Interviewer: The target is the bifunctional protein PyrR from Planctomycetota: MKRILDAKGLSAAIDRMVDELAGVCPADLPWAVVGIRTRGVALAERVKAQLAAKTGRELPLGWLDITLYRDDLHEMEASPLVRQTKIDFDPTDMCIILVDDVLFTGRTIRAALGALGDYGRPKVVRLAVLVDRGHRELPIAADVVGCRIETRRDEVVEVSMSETDDGDEVVARPAGSGR

The starting nanobody, numbered sequentially along its chain, is: EVQLVESGGGLVQAGGSLRLFCAASGFTFSNYEMAWLRQAPGKRREWVADIAKKDFTLYADSVKDRFTISRDNAKNTVSLQMNSLKPEDTAIYFCARYAGFDEYDPDSEGEEIAYWGQGTQVTVSS

Modelled complex:
Amino acid sequence: MKRILDAKGLSAAIDRMVDELAGVCPADLPWAVVGIRTRGVALAERVKAQLAAKTGRELPLGWLDITLYRDDLHEMEASPLVRQTKIDFDPTDMCIILVDDVLFTGRTIRAALGALGDYGRPKVVRLAVLVDRGHRELPIAADVVGCRIETRRDEVVEVSMSETDDGDEVVARPAGSGR
Amino acid sequence: EVQLVESGGGLVQAGGSLRLFCAASGFTFSNYEMAWLRQAPGKRREWVADIAKKDFTLYADSVKDRFTISRDNAKNTVSLQMNSLKPEDTAIYFCARYAGFDEYDPDSEGEEIAYWGQGTQVTVSS
Repeated sequence: MKRILDAKGLSAAIDRMVDELAGVCPADLPWAVVGIRTRGVALAERVKAQLAAKTGRELPLGWLDITLYRDDLHEMEASPLVRQTKIDFDPTDMCIILVDDVLFTGRTIRAALGALGDYGRPKVVRLAVLVDRGHRELPIAADVVGCRIETRRDEVVEVSMSETDDGDEVVARPAGSGR
Repeated sequence: EVQLVESGGGLVQAGGSLRLFCAASGFTFSNYEMAWLRQAPGKRREWVADIAKKDFTLYADSVKDRFTISRDNAKNTVSLQMNSLKPEDTAIYFCARYAGFDEYDPDSEGEEIAYWGQGTQVTVSS
């Protein structure tokens, strides 16, 4: 197991992500923050709160369930659970700040863009991820990255946040070595 | 072997309350996010509530402010307190466990339910 970020490192990464988002989101558009279920929601809440404080903006917050948009849906061994997406605003003509904890192959983000499209047509989407671990299989890139790391394909990257876990940290470990 | 055993279901009048329990075994309970699902007659299984490894919770709009999910990591239990019950809440309720980091497709990021129990029937009469 290798610790990538401790609590101070994770806090600093989020602070920098918020500063960058303030610069890359078009100022003349309304903005909203959307987290990808489930672990991206807690991160999205932090990003929203800090971005609102930095910019003085009132930012709607939503979340997406991407189950029905997966490109491997027909190959799943168990019946997929469709959870509730919560988008209480019209994303059309907005800057949508899409938030996830880990960017890997890009397939989660492709599914999220599809799911978002059912609710409207954003003017722009800006992708923010806490960790880019490489191994892209699709031409997907984040606009804002908290931490870029190199991993083996068989490692897991575990993002812990005090809202959902026992504290803030990012670790990389071999699969099957759970703590 | 992962086992999830639900209990606490029954017949209740509209406006009443029930508390469901789920006993979990066969895995390190505190390492997994948990959920309650339900399936009404003739309908597809629907998500009710999530609880993260600690106390972060999310609820379906139809049950928000009436239902409370909780967990006790020392006892390996998940509970669902259901208040102000409506006939529409009549369903089989399932305790469920999300896939862990070792079990999930990294591209799916915890959106898969890996296991659920046999369920417990809740019937709300009008």

Designer: Every structure and outcome here is a computed prediction, not a measurement.

Interviewer: What does the first trial, K54N/D105L/E112L, do to the nanobody?

Designer: Predicted binding is weaker, so the starting design remains the parent. In the parent, CDR2's Lys54 makes a backbone hydrogen bond with target Thr164, while in CDR3 Asp105 sits near target Asp72 and Glu112 forms a salt bridge with target Arg70. The mutant cannot be placed reliably, so no single mutation can be blamed.

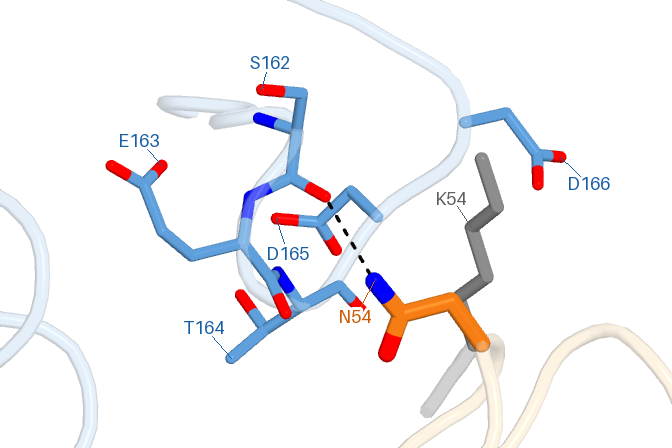
K54N beside target Thr164 and Asp165, with the old side chain gray, the new one orange and target residues blue. Dashes in these pictures mark polar contacts in a single prediction; the text follows the consensus of the predictions, so the two can differ.

Interviewer: What about P106I in CDR3?

Designer: Predicted affinity is about the same, and the parent stays. Proline grazes target Phe104 and isoleucine packs against it, but that extra hydrophobic contact seems to be worth little.

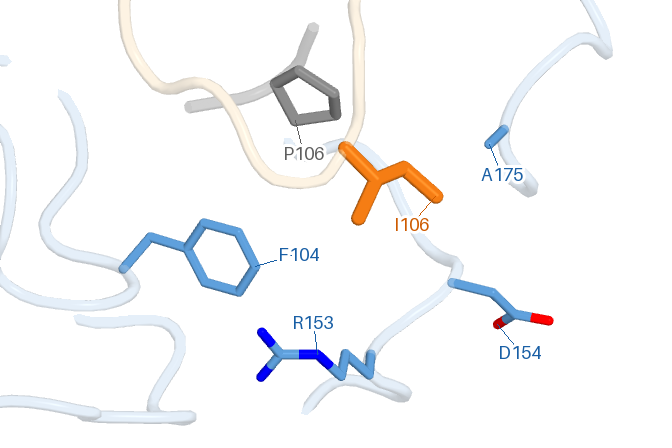
P106I near target Phe104 and Arg153, with the old binder laid onto the new pose.

Interviewer: And E111G, in the same loop?

Designer: Predicted binding hardly changes, so it is not kept. Glu111 only brushes target Arg37, Thr67 and Arg83, which probably leaves little to lose when glycine makes no lasting contact.

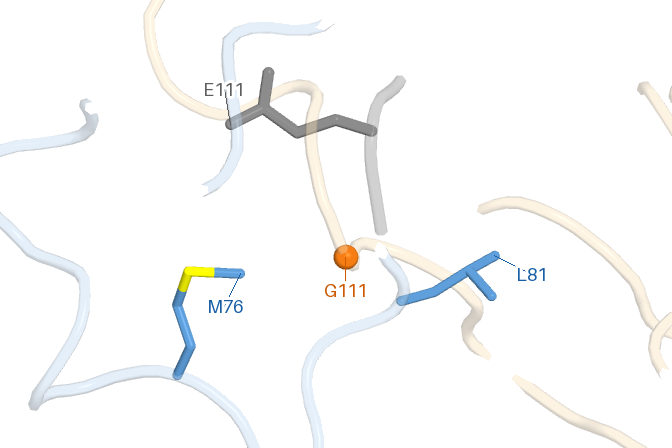
E111G near target Met76 and Leu81, with the old binder overlaid on the new pose.

Interviewer: How does P106I/D107S/E112D fare?

Designer: Expected affinity stays level, and the parent stands. Ile106 rests on target Phe104, but the binder loses Asp107's hydrogen bonds to target Thr105 and Thr108, and Glu112's salt bridge. The pose shifts and binder Tyr104 reaches target Asp72 and Arg107, which may compensate.

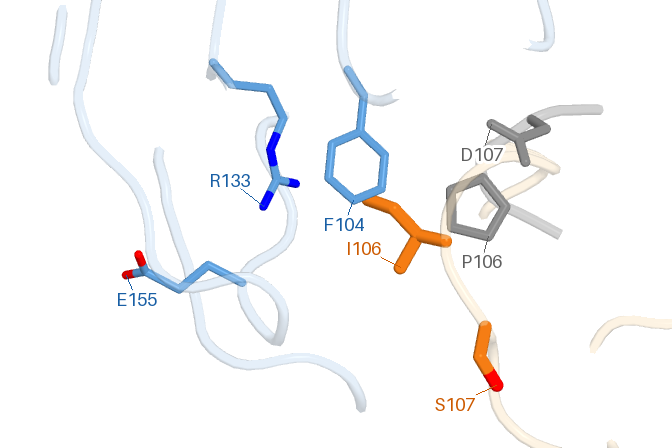
D107S and P106I near target Phe104, Arg133 and Glu155, with the old binder overlaid on the new pose.

Interviewer: What happens with D102G in CDR3?

Designer: Predicted binding is similar, so Asp102 stays. It forms a salt bridge with target Arg173 and a hydrogen bond to the Gly176 backbone, whereas glycine only skims target Val156. The contacts don't explain why this costs so little.

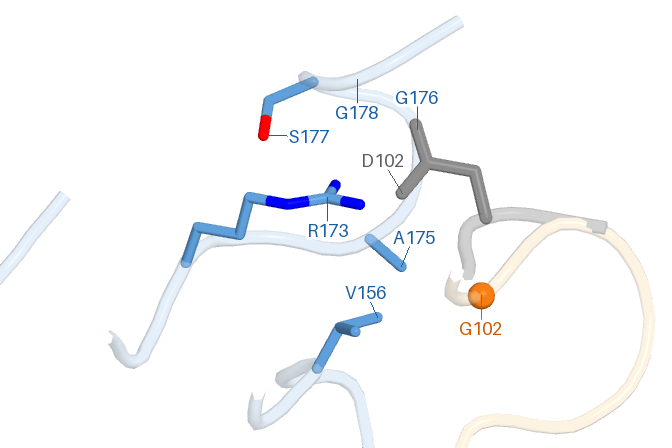
D102G beside target Val156, Arg173 and Gly176.

Interviewer: And F101Y, next door?

Designer: Predicted affinity rises, making this the new parent. Phe101 lies against target Arg39 and Glu158. Tyrosine keeps both contacts, hydrogen bonds to Arg39 and also packs against the target strand at Val156 and Val157. A ring with a polar tip plausibly suits this mix of charged and hydrophobic residues.

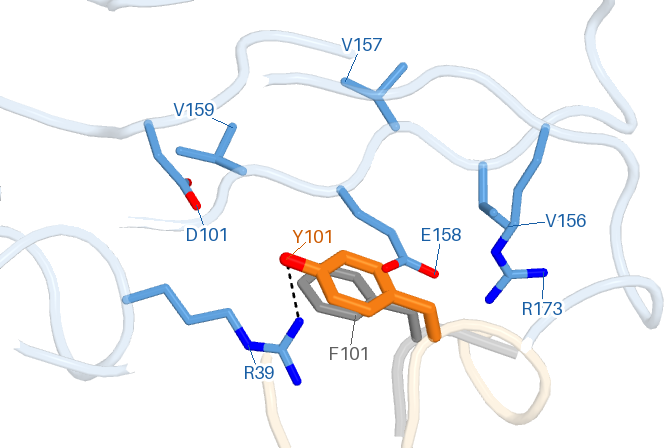
F101Y among target Arg39, Val156, Val157 and Glu158.

Interviewer: What does Y104R in CDR3 do?

Designer: It leaves predicted affinity about where it is and is dropped. Tyr104 has no stable target contact in this parent, and arginine only brings a positive charge near target Arg39.

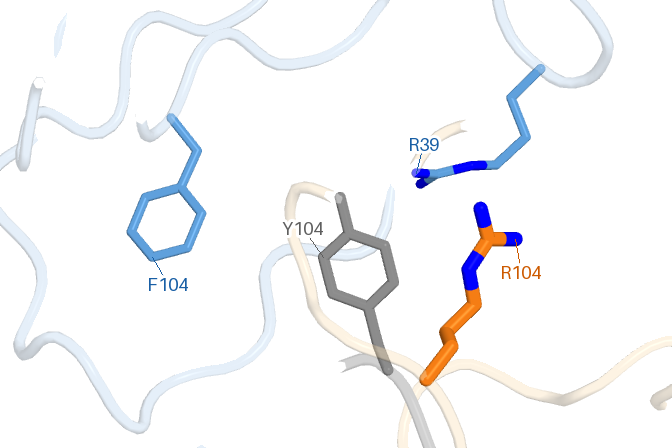
Y104R near target Arg39 and Phe104.

Interviewer: How about P106D?

Designer: No real change in affinity is expected, so the parent stays. Like proline, aspartate only grazes target Phe104. Binder Asp107 gains contacts around target Thr105 while binder Glu109 loses hydrogen bonds there, perhaps an even trade.

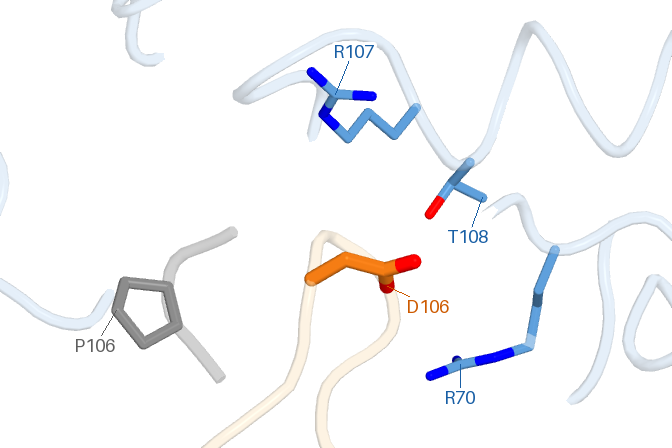
P106D near target Arg70, Arg107 and Thr108, with the old binder overlaid on the new pose.

Interviewer: And G110A, further along CDR3?

Designer: Predicted binding is comparable, and glycine is retained. Its faint contacts with target Arg70 and Thr108 disappear with alanine. The pose shifts, giving binder Asp50 a salt bridge to target Arg83 but costing Tyr101 some packing.

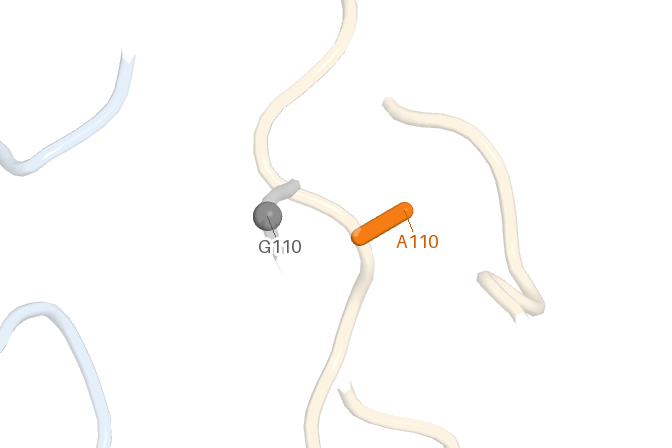
G110A with the old binder overlaid on the new pose and no target residue close enough to draw.

Interviewer: What comes of Y98I, at the start of CDR3?

Designer: It is expected to reduce affinity and is discarded. Tyr98 lightly touches target Thr38 and Arg83, while isoleucine settles against target Leu81. The pose moves and the binder's framework Asp61 loses contacts with target Gln84, so the ring may help position the nanobody.

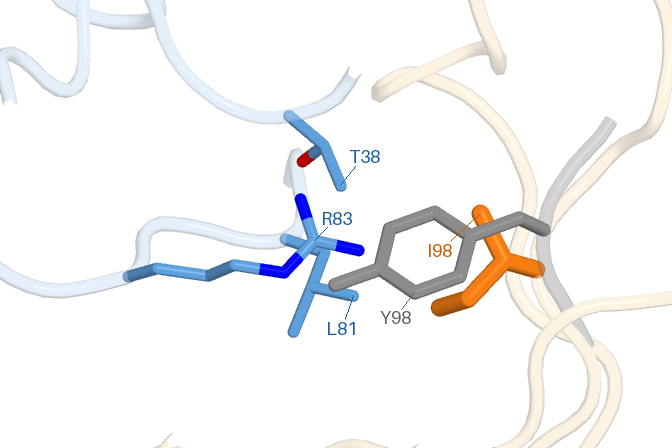
Y98I beside target Thr38, Leu81 and Arg83.

Interviewer: And A52R in CDR2?

Designer: Predicted affinity falls, so the parent stands. Arginine keeps alanine's contact with target Thr164 and reaches Thr38, but it lands close to target Arg39. Charge repulsion probably outweighs the added packing.

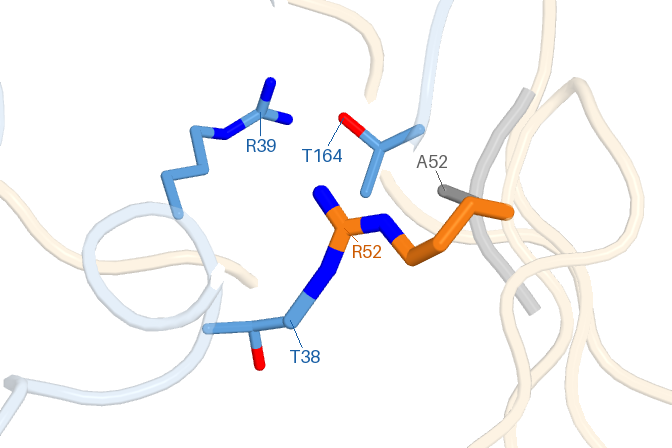
A52R beside target Thr38, Arg39 and Thr164.

Interviewer: What does P106Y do?

Designer: Predicted binding is stronger, and the mutation is carried forward. Where proline merely skims target Phe104 and Thr105, tyrosine packs against target Arg70, Asp72 and Arg107 and hydrogen bonds to Asp71, including its backbone. It seems to have the reach and polarity for a charged patch that neither isoleucine nor aspartate engages.

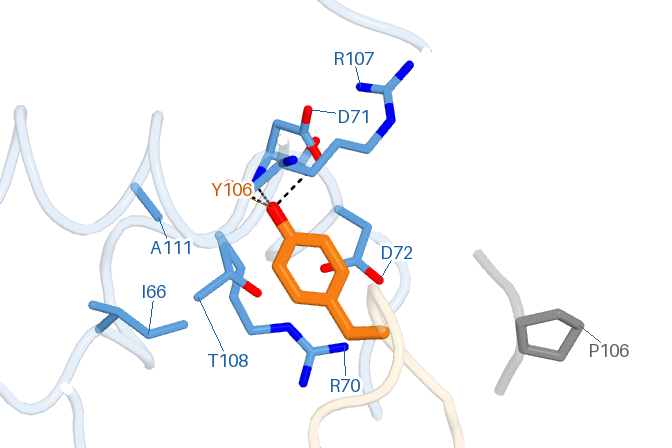
P106Y among target Arg70, Asp71, Asp72 and Arg107, with the old binder overlaid on the new pose.

Interviewer: How about E33Q/A52Y/Y104Q, one mutation in each CDR?

Designer: This is expected to be a stronger binder and becomes the parent. Tyr52 keeps the contact with target Thr164, packs against Thr38 and hydrogen bonds to its backbone, filling the space without arginine's charge. Gln33 gives up a salt bridge to target Arg39, and binder position 104 still has no steady partner. Tyr52 has the clearest new contacts, but this trial cannot separate the three mutations.

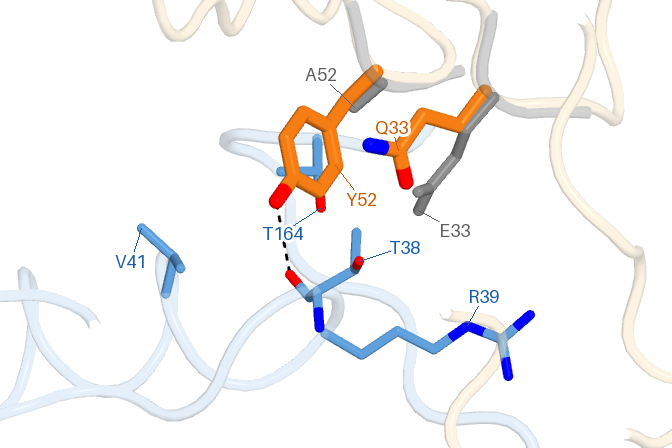
A52Y and E33Q near target Thr38, Arg39 and Thr164.

Interviewer: What happens on reverting with Y106P?

Designer: Predicted binding weakens, so Tyr106 stays. Proline only brushes target Phe104 and Arg153, abandoning the Asp71 hydrogen bonds and the surrounding packing. Binder Asp107 also loses hydrogen bonds to target Thr105 and Thr108, suggesting that the tyrosine helps hold its neighbour in place.

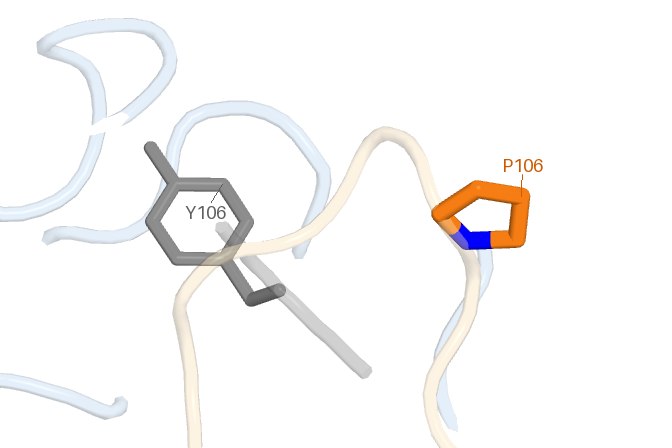
Y106P with the old binder overlaid on the new pose and no target residue close enough to draw.

Interviewer: And Y52S/Y101W/Y106F?

Designer: Predicted affinity falls sharply, and the parent is kept. Ser52 hydrogen bonds to target Thr164 but loses Thr38. Trp101 still packs against the target strand but lacks the hydrogen bond that Tyr101 now makes to the Val159 backbone. Phe106 retains most of the packing but has no hydroxyl for target Asp71. Together these suggest that the tyrosines' hydrogen bonds matter, though each mutation's share is unknown.

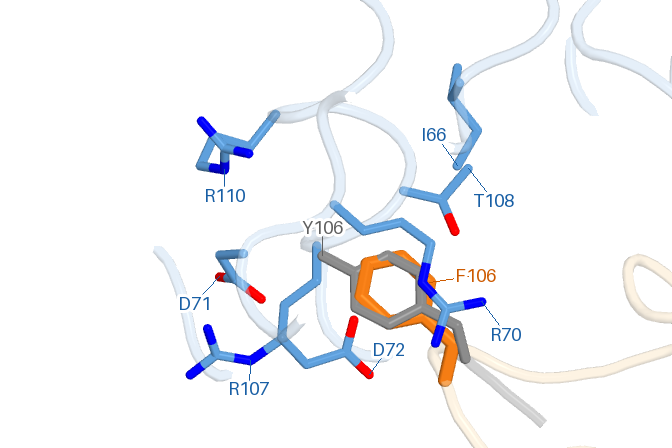
Y106F among target Ile66, Arg70, Asp71, Asp72 and Arg107.

Interviewer: What about D107W in CDR3?

Designer: The mutant is expected to be a weaker binder and is not kept. Asp107 hydrogen bonds to target Thr105 and Thr108. Tryptophan instead spreads over target Ile66, Arg70, Asp71 and Asp72, where binder Tyr106 loses contacts. Since Ser107 is tolerated in an earlier combination, competition with Tyr106 may matter more than losing the aspartate.

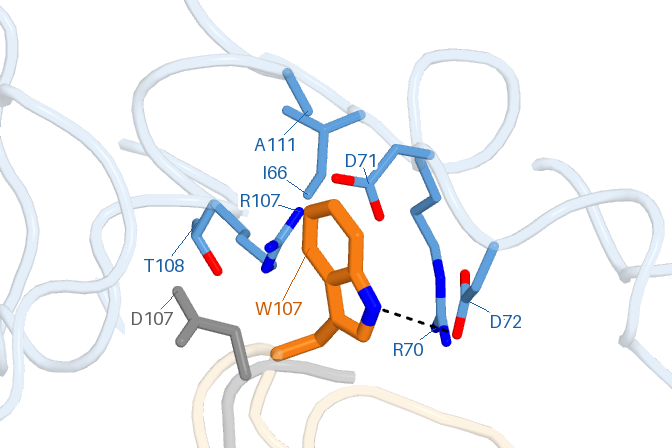
D107W among target Ile66, Arg70, Asp71, Asp72 and Thr108.

Interviewer: Which design is best overall?

Designer: The one carrying E33Q/A52Y/F101Y/Y104Q/P106Y. Its predicted binding is far stronger than the starting design's, and its interface is modelled with confidence: EVQLVESGGGLVQAGGSLRLFCAASGFTFSNYQMAWLRQAPGKRREWVADIYKKDFTLYADSVKDRFTISRDNAKNTVSLQMNSLKPEDTAIYFCARYAGYDEQDYDSEGEEIAYWGQGTQVTVSS

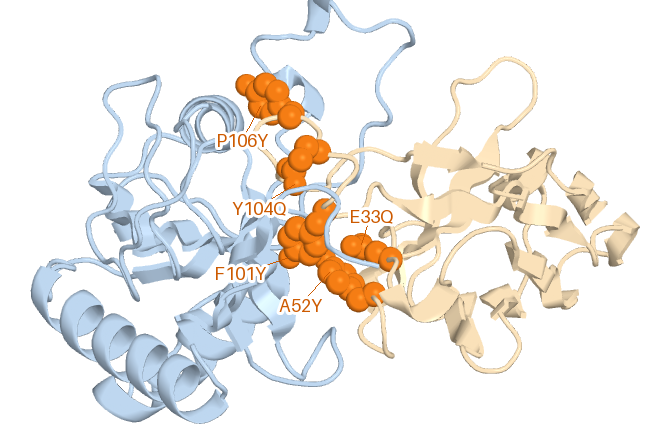
The final complex, with the target pale blue, the binder pale orange and side chains that differ from the start as orange spheres.

Interviewer: So what does this target want from a binder?

Designer: The predictions favor aromatic side chains that both pack and hydrogen bond. Single mutations support tyrosine at binder position 101, against target Arg39 and the Val156 to Val159 strand, and at 106, against the target's Arg70 to Asp72 loop. Tyr52, between target Thr38 and Thr164, fits the pattern but is tested only in combinations.

They also favor keeping the binder's Tyr98 ring and a small polar residue such as aspartate at 107. In the modelled interface, binder Trp47, Phe56 and Leu58 add packing and Asp50 pairs with target Arg37, though no trial tests them. The predictions argue against a positive charge at 52 beside target Arg39, bulk at 107 that crowds Tyr106, and replacing the tyrosines at 52, 101 and 106 together.